# Designing an antibody against a VapC family toxin

Our target today is a type II toxin-antitoxin system VapC family toxin from Nevskiaceae, or possibly one domain of it.

Target sequence: MSVRYLLDTHVAVWAAVGDPRLKKGTRKRLLDPANTLFLSAVSLQEIAIKFAQPNRGDPLPFSATEALRIFTEMGCAFVDIRPVHAAGVEDLPALHADPFDRLLLAQARCEGLTLLTADTKLLAYGHGVIAA

Starting antibody, heavy-chain and light-chain variable domains, each numbered sequentially from its first residue: VH: EVKLHQSGAELVNPGASVKISCKAPGYIFDPLIIEWVKQRPGHGLEWIGEILPLLGKTNYNEKFKDKATFTADTSSNTAYMQLSSLTSDDSAVYYCAKYKLGYWGQGTTVTVSS VL: DIELTQSPSSMYASLGERVTITCKASQDVGKELNWFQQKPGKSPKTLIYHTDYLIDGVPSRFSGSGSGQDYSLIISSLEFEDMGIYYCLQSSKRPYTFGGGTKLELK

Modelled complex:
């Protein structure tokens, strides 16, 4: 059964660097050629922010521009941020406060994607969210 | 599980070069970031550097920039470290490992003779 | 370079004992502190990643804690197979650097 996954930023970065926090089952899903992988433009912005903070204590080995190349080579399709995604955040129950995570969920619902996340607070939404 | 397989032990003459291989089947794409580490008795462990083969990007510990050279062959999922101008100080066990040393290869012993 | 100081450098402990090994960094490492074990003649085995993340397959008696410059590895109830040398590693800033090791021996 093919699935159209939207990766949260942590899952995407873990996949790109081979982070041991990426679980075996998640790795299998990402490797399955029947599945389609998506990454939000918001995630590239988050990577840019993280890369610009060299003293934060978890340096990425690549910039956001380099990440764009990496994810393209991984076969990811990209999801732009549209006004309908931003507006759709207001329809989400108040289970999670992080505005970026809420935007990712709204995007996933608008675009018919399954959000793949390690965030237990996002998993509480249930519909269209799967544990990484 | 990701398994790392290194080439076998080397006995080499002073002044020679040696090339150590590390076969690193990837998670998502191959090969992923590969780290290199040196271990000598009495000198502890030293991070030599890393390579990200997809981008051709390397980072070297300054102490090893004139000693070690990283390359990779993406078609065979193999990373390489070449050590040049060998001296007795280069006799050690060399490890490859995944990103931030999450998984380790079995090690390659290099012995620089007399 | 960030220096890591492990304490103690060696220790004896009894089976079932709670063991604590510490690692102090010369600057804040932002929880980018990892722990690994090495037995004689073997390659290292990573136990703890990112301060407190237990690597899959590592027994639950192992745990990690800390923040800033001060970190600890804890073995809640020592078992015979836990003998060996334990190292900390900071992965906060390149070059990555290692502690000097703690040799754990049966009393």
């Amino acid at each position: 059964m093919s699935v159209r996954y939207l990766l949260d930023t942590h899952v995407a970065v873990w996949a790109a660097v081979g982070d041991p926090r990426l679980k075996k089952g998640t790795r299998k899903r990402l490797l399955d050629p029947a599945n389609t992988l998506f990454l939000s433009a918001v995630s590239l912005q988050e990577i840019a922010i993280k890369f610009a903070q060299p003293n934060r204590g978890d340096p990425l080995p690549f910039s956001a521009t380099e990440a764009l190349r990496i994810f393209t080579e991984m076969g990811c399709a990209f999801v732009d941020i549209r006004p309908v995604h931003a507006a759709g955040v207001e329809d989400l129950p108040a289970l999670h406060a992080d505005p970026f995570d809420r935007l990712l969920l709204a995007q996933a619902r608008c675009e018919g994607l399954t959000l793949l996340t390690a965030d237990t607070k996002l998993l509480a939404y249930g519909h269209g969210v799967i544990a990484a | 599980e990701v398994k790392l397989h290194q080439s076998g032990a080397e006995l080499v003459n002073p002044g020679a070069s040696v090339k150590i291989s590390c076969k690193a089947p990837g998670y998502i794409f191959d090969p992923l970031i590969i780290e290199w580490v040196k271990q000598r008795p009495g000198h502890g462990l030293e991070w030599i550097g890393e390579i990200l083969p997809l981008l051709g990007k390397t980072n070297y510990n300054e102490k090893f920039k004139d000693k070690a050279t990283f390359t990779a062959d993406t078609s065979s999922n193999t990373a390489y470290m070449q050590l040049s101008s060998l001296t007795s100080d280069d006799s050690a066990v060399y490890y490859c490992a995944k990103y931030k040393l999450g998984y380790w290869g079995q090690g390659t012993t290099v012995t620089v003779s007399s | 370079d960030i220096e890591l100081t492990q304490s103690p450098s060696s220790m004896y402990a009894s089976l079932g004992e709670r063991v604590t090994i510490t690692c102090k960094a010369s600057q804040d490492v932002g929880k980018e502190l990892n722990w690994f074990q090495q037995k004689p003649g073997k390659s290292p085995k990573t136990l703890i990643y990112h301060t407190d993340y237990l690597i899959d397959g590592v027994p639950s008696r192992f745990s990690g804690s800390g923040s800033g410059q001060d970190y600890s590895l804890i073995i809640s109830s020592l078992e015979f197979e836990d003998m060996g040398i334990y190292y900390c590693l900071q992965s906060s800033k390149r070059p990555y650097t290692f502690g000097g090791g703690t040799k754990l021996e049966l009393k």

Everything I say about structure or binding comes from computation; none of it has been measured at the bench.

## Round 1: heavy-chain G102Y / light-chain G30Y

We begin with two glycines. Heavy-chain Gly102 sits in CDR-H3 and only grazes target Pro20. Light-chain Gly30, in CDR-L1, has no steady contact with the target. Both become tyrosine.

One would expect the G102Y/G30Y variant, compared with the starting design, to bind the target more tightly. Both changes carry forward, and this is now the current lead.

In the model, heavy-chain Tyr102 lies against target Asp19 and Pro20, while light-chain Tyr30 reaches target Gly57. A likely reason is size: each glycine has no side chain to offer, and each tyrosine brings a broad aromatic ring. The two arrive together, so we can't divide the credit.

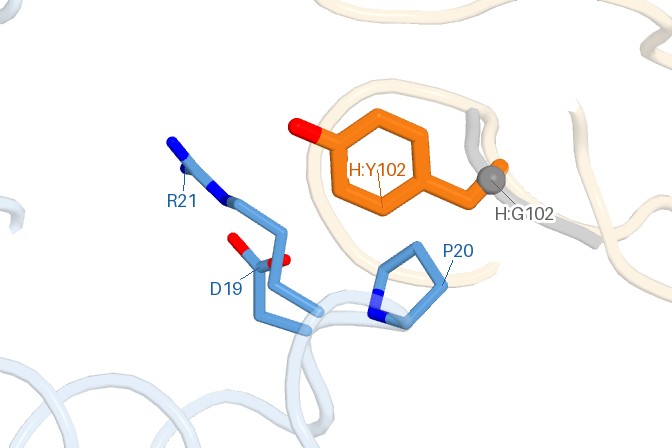
Heavy-chain G102Y, with the old side chain in gray, the new one in orange, and target Asp19, Pro20 and Arg21 in blue. In every panel, a dashed line is a polar contact in that particular model; the discussion ignores those that don't recur across predictions.

## Round 2: heavy-chain L54I / heavy-chain Y102R

Now two heavy-chain changes. Leu54, in CDR-H2, packs against target Ile70 and Glu73. Tyr102 is the ring we have just met, resting on target Asp19 and Pro20.

Carrying L54I/Y102R, the binder is predicted to bind far worse than the current lead, which stays as it is.

Ile54 keeps Glu73 but loses Ile70. Arg102 still touches Pro20, adds Gly18, and its side chain hydrogen-bonds to the backbone of Gly18. So a new hydrogen bond doesn't rescue the design. Perhaps the lost aromatic ring beside Pro20 matters more, though L54I may share the blame.

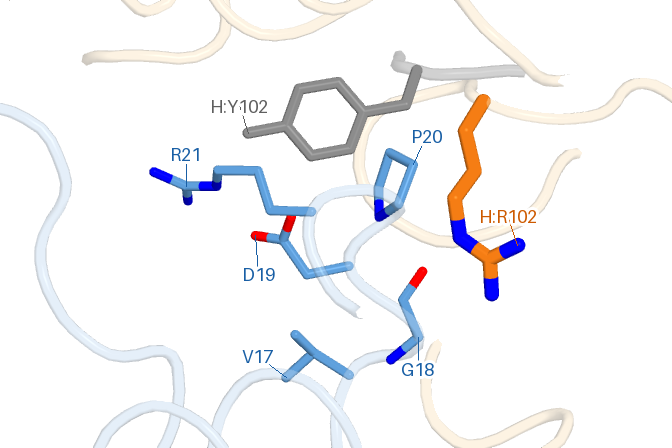
Heavy-chain Y102R, shown with target Val17, Gly18, Asp19, Pro20 and Arg21.

## Round 3: heavy-chain L54D / heavy-chain Y102H

We stay at the same two positions, starting again from Leu54 on target Ile70 and Glu73, and Tyr102 on target Asp19 and Pro20. This time leucine becomes aspartate and tyrosine becomes histidine.

Per the model, L54D/Y102H probably leaves recognition of the target intact. It shows no clear gain, so the current lead stays.

Asp54 gives up the greasy packing, and its backbone hydrogen-bonds to target Arg69. His102 keeps Pro20. Nearby, heavy-chain Pro31 gains Ala16 and Val17 and Leu55 gains Phe62, while Ile33 loses Pro61, Leu55 loses Arg69 and Lys57 no longer packs on Glu66. The gains and losses may simply offset each other. Notice that histidine, unlike arginine, is still aromatic.

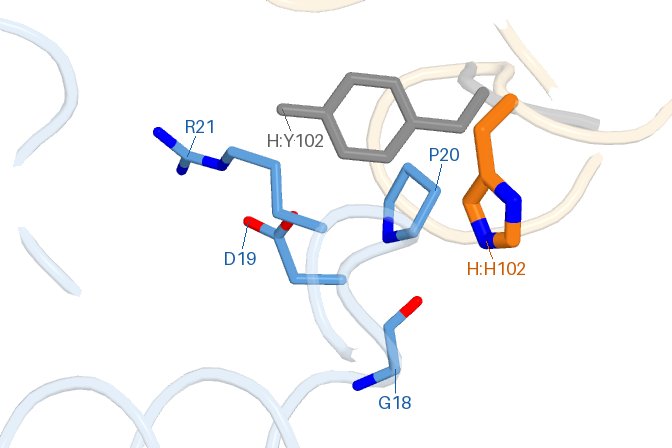
Heavy-chain Y102H, shown with target Gly18, Asp19, Pro20 and Arg21.

## Round 4: light-chain I55M / light-chain R94P

Over to the light-chain. Ile55, in CDR-L2, packs on target Pro20. Arg94, in CDR-L3, makes only glancing contact with target Pro59 and Pro61. The changes are to methionine and proline.

One would expect the I55M/R94P variant, compared with the current lead, to bind the target more tightly. Both changes are kept.

Met55 still packs on Pro20, and Pro94 has no steady contact at all. Nothing in these contacts accounts for the gain. What we can say is that a greasy side chain still covers Pro20, and that Arg94's light touch seems expendable in this pairing.

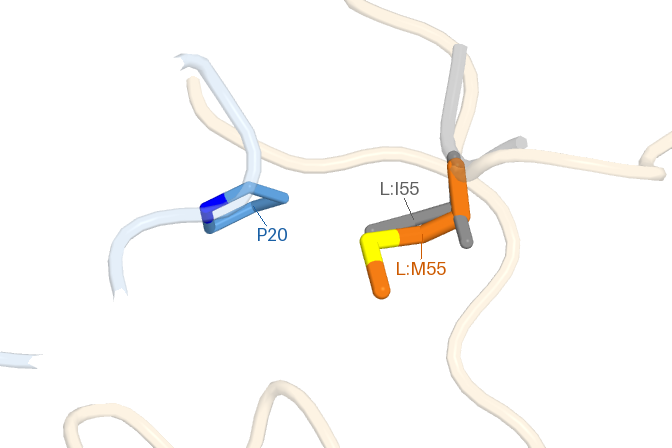
Light-chain I55M, shown with target Pro20.

## Round 5: heavy-chain P53M / light-chain Y53L

Two residues share the number 53 here. Heavy-chain Pro53, in CDR-H2, has no steady target contact. Light-chain Tyr53, in CDR-L2, packs on target Arg21.

Carrying P53M/Y53L, the binder is predicted to bind better than the current lead. Both changes carry forward.

Heavy-chain Met53 still finds no steady contact, and light-chain Leu53 touches Arg21 more lightly than tyrosine did. The interesting shift is next door: heavy-chain Leu52 now packs on target Phe62 and Ile70, while Leu55 lets go of Ile70. The added greasy contact at Leu52 is a plausible reason, but we can't assign it to either change.

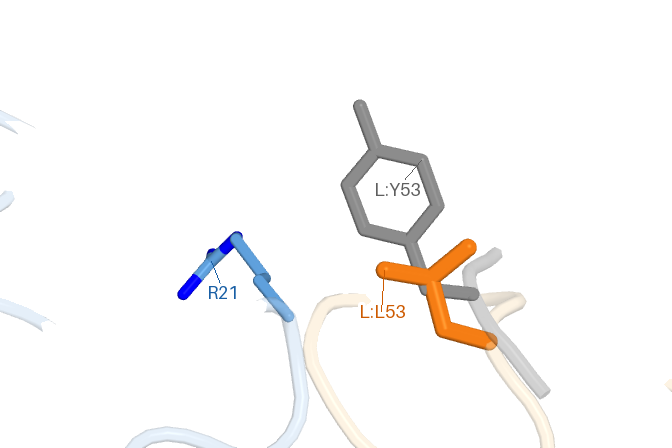
Light-chain Y53L, shown with target Arg21.

## Round 6: heavy-chain K57R / light-chain S92L

Heavy-chain Lys57, in CDR-H2, packs on target Glu66 and forms a salt bridge with it. Light-chain Ser92, in CDR-L3, uses its side chain to hydrogen-bond to the backbone of target Gly57. They become arginine and leucine.

Per the model, K57R/S92L probably leaves recognition of the target intact. The current lead stays.

Arg57 keeps the packing and the salt bridge, and adds a hydrogen bond to the backbone of Pro61. Leu92 loses the serine's hydrogen bond and lightly meets Arg56 and Pro59. Elsewhere, heavy-chain Leu55 regains Ile70, light-chain Tyr30 gains Asn55, and light-chain Glu32 swaps its packing on Asp58 for a hydrogen bond to that residue's backbone. Heavy-chain Lys100 loses its salt bridge with Asp58. One reading is that the positive charge opposite Glu66 is what counts, and both residues supply it.

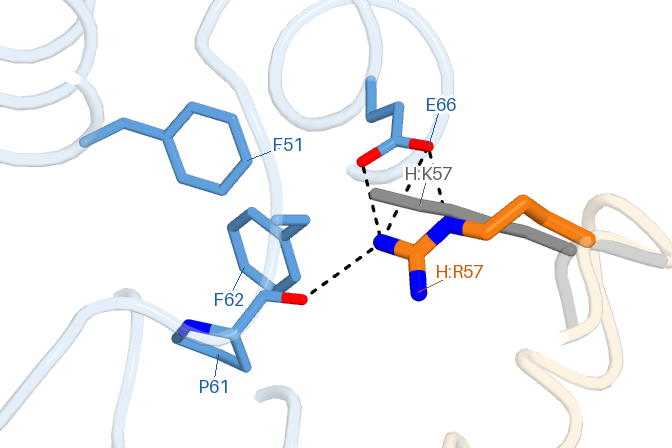
Heavy-chain K57R, shown with target Phe51, Pro61, Phe62 and Glu66.

## Round 7: heavy-chain D30P

A single change this time. Heavy-chain Asp30, in CDR-H1, has no steady target contact in the current lead, and it becomes proline.

One would expect the D30P variant, compared with the current lead, to bind the target just as tightly. The lead is unchanged.

Pro30 barely meets target Ala16. Around it, heavy-chain Phe29 gains Ala15 and Leu55 gains Ile70, while Leu52 loses Phe62. Since Asp30 has no target partner at this stage, it makes sense that little is lost.

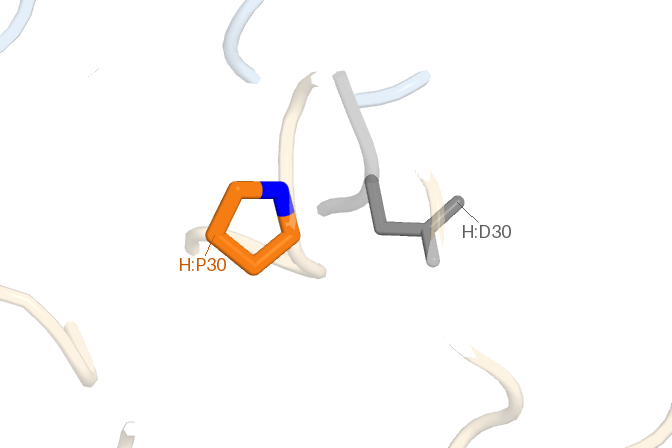
Heavy-chain D30P, where no target residue lies close enough to be drawn.

## Round 8: heavy-chain L32I / light-chain S92V

Heavy-chain Leu32, in CDR-H1, packs on target Ala16 and Ile70. Light-chain Ser92 again starts with its hydrogen bond to the backbone of target Gly57. Both take on beta-branched side chains, isoleucine and valine.

Carrying L32I/S92V, the binder is predicted to bind worse than the current lead, so neither change is kept.

Ile32 holds Ala16 and Ile70 and even adds Phe62. Val92 loses the hydrogen bond and lightly touches Arg56 and Pro59. Heavy-chain Leu55 gains Ile70 and light-chain Tyr30 gains Asn55, but heavy-chain Leu54 loses both Ile70 and Glu73. That lost greasy packing may explain the drop. Which change is responsible remains open.

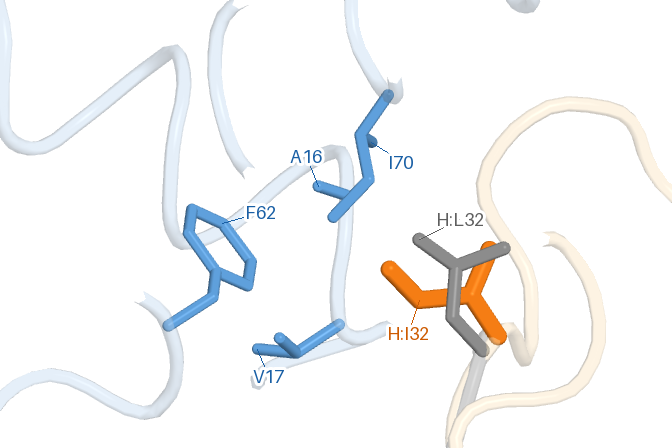
Heavy-chain L32I, shown with target Ala16, Val17, Phe62 and Ile70.

## Round 9: light-chain E32A

Light-chain Glu32, in CDR-L1, packs on target Asp58 even though both carry negative charge. Alanine removes the charge and most of the side chain.

Per the model, E32A probably leaves recognition of the target intact. The current lead stays.

Ala32 now packs on target Gly57, and light-chain Ser92 loses its hydrogen bond to that residue's backbone. Relief from the like charges may be paying for the lost contacts.

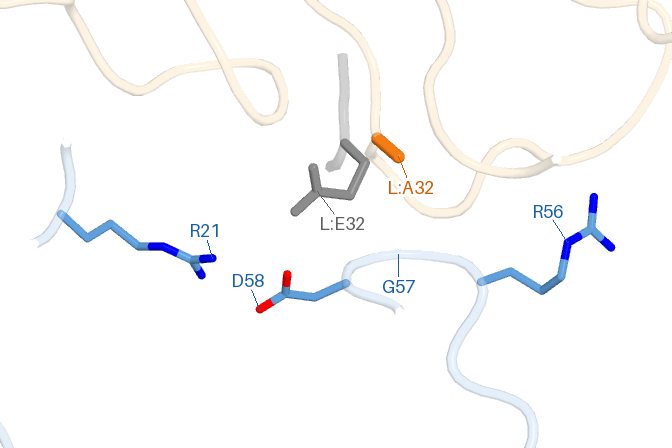
Light-chain E32A, shown with target Arg21, Arg56, Gly57 and Asp58.

## Round 10: light-chain T51S / light-chain S92L

Light-chain Thr51, in CDR-L2, has no steady target contact. Ser92 has its hydrogen bond to the backbone of target Gly57. They become serine and leucine.

One would expect the T51S/S92L variant, compared with the current lead, to bind the target just as tightly. Nothing carries forward.

Ser51 is as detached as threonine was. Leu92 drops the hydrogen bond and packs on Pro59. Light-chain Glu32 also gains Pro59 and a hydrogen bond to the backbone of Asp58, and heavy-chain Leu55 gains Ile70. Greasy contact with proline probably makes up for the lost polar one.

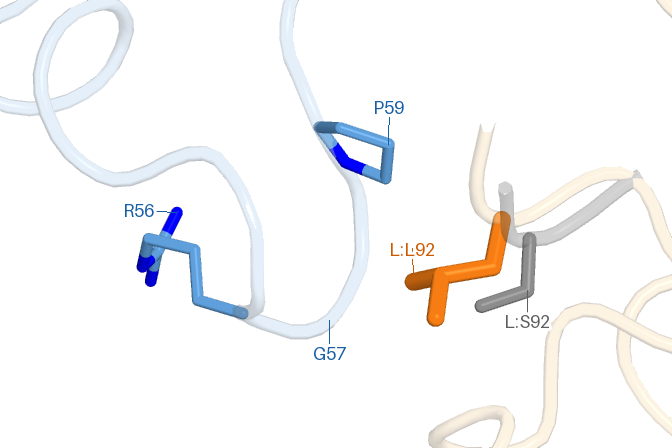
Light-chain S92L, shown with target Arg56, Gly57 and Pro59.

## Round 11: heavy-chain P31K

Heavy-chain Pro31, in CDR-H1, has no steady contact with the target in the current lead. It becomes lysine.

Carrying P31K, the binder is predicted to bind better than the current lead. The change is kept.

Lys31 itself makes no steady contact either. Its neighbors are what move: heavy-chain Asp30 now forms a salt bridge with target Arg27, Phe29 gains Ala16, and Leu55 gains Ile70. The likely benefit is indirect, with opposite charges meeting at Asp30 and Arg27.

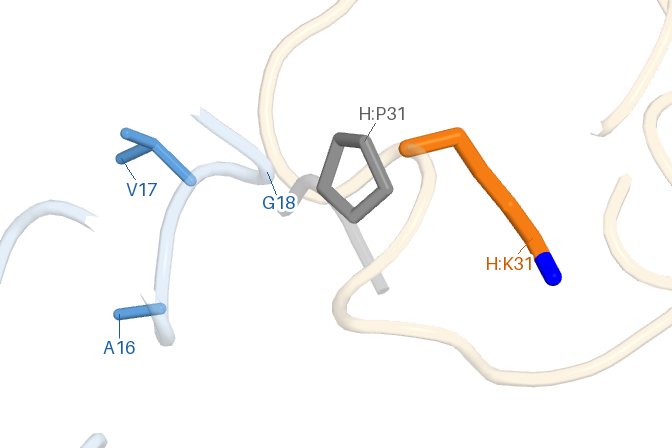
Heavy-chain P31K, shown with target Ala16, Val17 and Gly18.

## Round 12: heavy-chain I33T / heavy-chain L52Y

Heavy-chain Ile33, in CDR-H1, lightly touches target Val17 and Pro61. Leu52, in CDR-H2, packs on target Phe62 and Ile70. They become threonine and tyrosine.

Per the model, I33T/L52Y probably impairs recognition of the target, and by a large margin. The current lead stays.

Thr33 has no steady contact. Tyr52 packs on Pro61 and hydrogen-bonds to its backbone, but leaves Phe62 and Ile70. Heavy-chain Phe29 shifts to Ala15, Leu30 and Leu31, losing Ala16 and Glu73, and the Asp30 salt bridge disappears. Trading greasy side chains for more polar ones seems to suit this patch badly, though the two changes can't be separated.

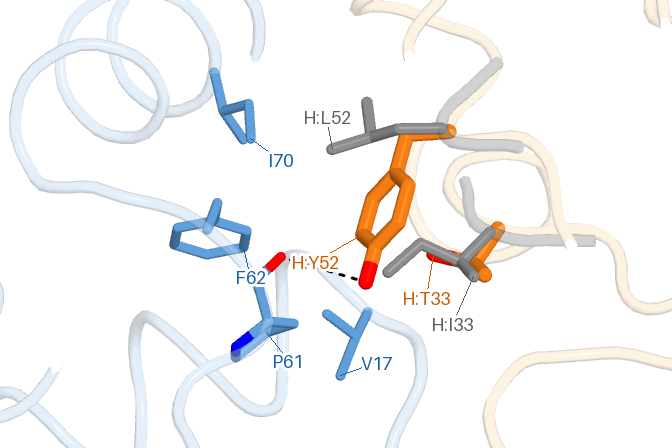
Heavy-chain I33T and L52Y, shown with target Val17, Pro61, Phe62 and Ile70.

## Round 13: heavy-chain Y102D / light-chain Y30N

We return to the two tyrosines from the first round. Heavy-chain Tyr102 packs on target Pro20, and light-chain Tyr30 on target Gly57. They become aspartate and asparagine.

One would expect the Y102D/Y30N variant, compared with the current lead, to bind the target far more weakly. Both tyrosines stay.

The model can't place this variant reliably on the target, so there are no new contacts to interpret. Losing two aromatic rings at once is a reasonable suspect.

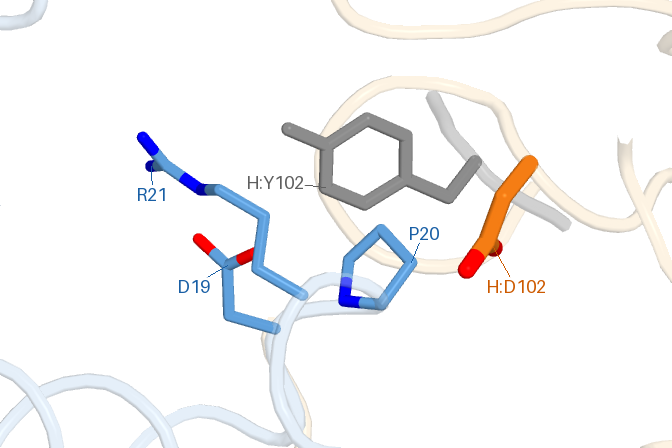
Heavy-chain Y102D, shown with target Asp19, Pro20 and Arg21.

## Round 14: heavy-chain L32F / heavy-chain Y99K

Heavy-chain Leu32 packs on target Ala16 and Ile70. Tyr99, in CDR-H3, packs on target Val17 and Pro61. The replacements are phenylalanine and lysine.

Carrying L32F/Y99K, the binder is predicted to bind far worse than the current lead, which remains in place.

Again the predicted placement is too uncertain to read contacts from. A charged lysine facing Val17 and Pro61 looks like a poor match, but the bulkier Phe32 could contribute too.

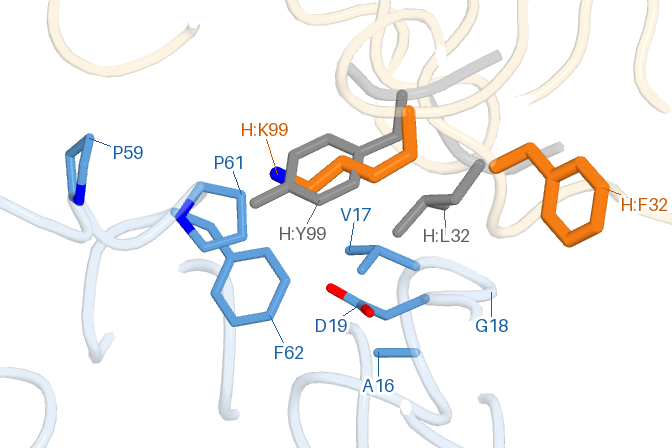
Heavy-chain L32F and Y99K, shown with target Ala16, Val17, Gly18, Asp19, Pro59, Pro61 and Phe62.

## Round 15: heavy-chain Y102F / light-chain L53I

Heavy-chain Tyr102 packs on target Pro20, and light-chain Leu53 on target Arg21. Phenylalanine removes only the tyrosine's hydroxyl; isoleucine keeps leucine's size but changes its shape.

Per the model, Y102F/L53I probably impairs recognition of the target. The current lead stays.

Phe102 keeps Pro20 and adds Asp19, while Ile53 touches Arg21 only lightly. Light-chain Tyr49 gains a hydrogen bond to the backbone of Pro20, but heavy-chain Asp30 loses its salt bridge with Arg27. That lost charge pairing may be the cost.

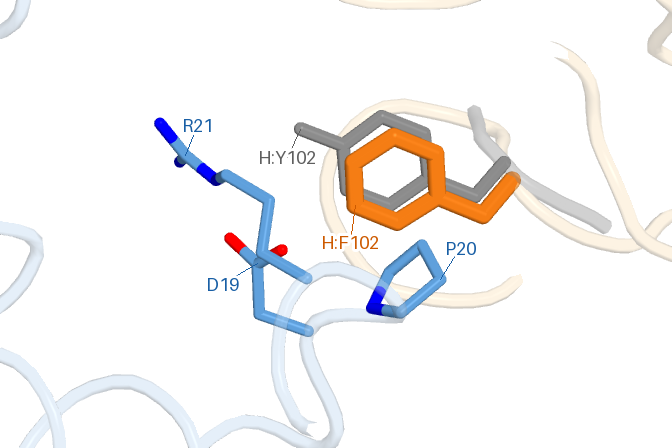
Heavy-chain Y102F, shown with target Asp19, Pro20 and Arg21.

## Round 16: heavy-chain L32I

Here L32I is tried by itself. Heavy-chain Leu32 packs on target Ala16 and Ile70.

One would expect the L32I variant, compared with the current lead, to bind the target more weakly. Leucine stays.

Ile32 packs on the same two residues. Heavy-chain Phe29 exchanges Glu73 for Ala15, and Tyr102 gains Asp19. These contacts don't clearly explain the loss; the different branching of isoleucine may fit less well. L32I is therefore enough to hurt alone, which agrees with round 8 without clearing S92V.

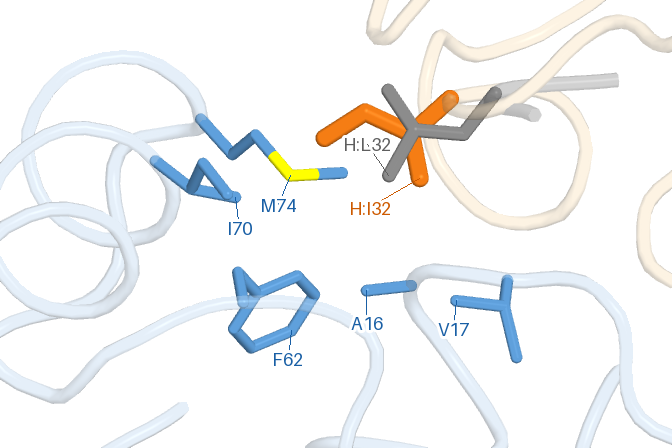
Heavy-chain L32I, shown with target Ala16, Val17, Phe62, Ile70 and Met74.

## The overall best

The best design is the lead set in round 11. It carries heavy-chain P31K, P53M and G102Y, with light-chain G30Y, Y53L, I55M and R94P. It is predicted to bind far better than the starting antibody.

Final sequence: VH: EVKLHQSGAELVNPGASVKISCKAPGYIFDKLIIEWVKQRPGHGLEWIGEILMLLGKTNYNEKFKDKATFTADTSSNTAYMQLSSLTSDDSAVYYCAKYKLYYWGQGTTVTVSS VL: DIELTQSPSSMYASLGERVTITCKASQDVYKELNWFQQKPGKSPKTLIYHTDLLMDGVPSRFSGSGSGQDYSLIISSLEFEDMGIYYCLQSSKPPYTFGGGTKLELK

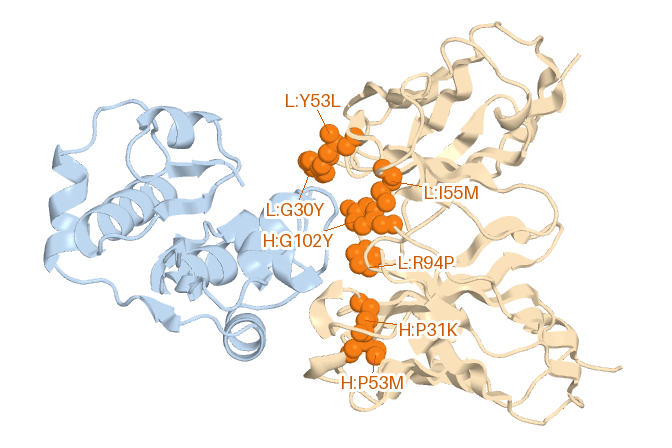
The whole final complex, with the target in pale blue, the binder in pale orange, and side chains that differ from the start as orange spheres.

## What this target wants from a binder

The predictions favor a greasy heavy-chain surface over target Ala16, Phe62, Ile70 and Met74. Phe29, Leu32, Leu52, Leu54 and Leu55 supply it. At 32, leucine is preferred to isoleucine. At 52, keep leucine, since tyrosine fails alongside I33T. Position 54 is less settled: aspartate is tolerated beside Y102H, while isoleucine appears only in a poor pair.

Around target Pro20, favor an aromatic residue at heavy-chain 102. Tyrosine has the best support and histidine passes in its pair; arginine and aspartate both sit in variants predicted to be far worse. Phenylalanine also falls short, but alongside L53I. Light-chain Met55 covers the same proline. Heavy-chain Tyr99 belongs against Val17 and Pro61, and lysine there looks risky.

Charges work best in opposite pairs: heavy-chain Lys57 or Arg57 with Glu66, Lys100 with Asp58, Asp30 with Arg27, and light-chain Asp56 with Lys24. Light-chain Glu32, facing Asp58, appears dispensable.

Light-chain Tyr30 is worth keeping near Gly57, though it was only ever tested in pairs. Ser92 looks flexible, since leucine is tolerated there twice.

Above all, avoid putting polar or charged groups where the target offers a greasy surface, and don't count on one new hydrogen bond to repay the loss.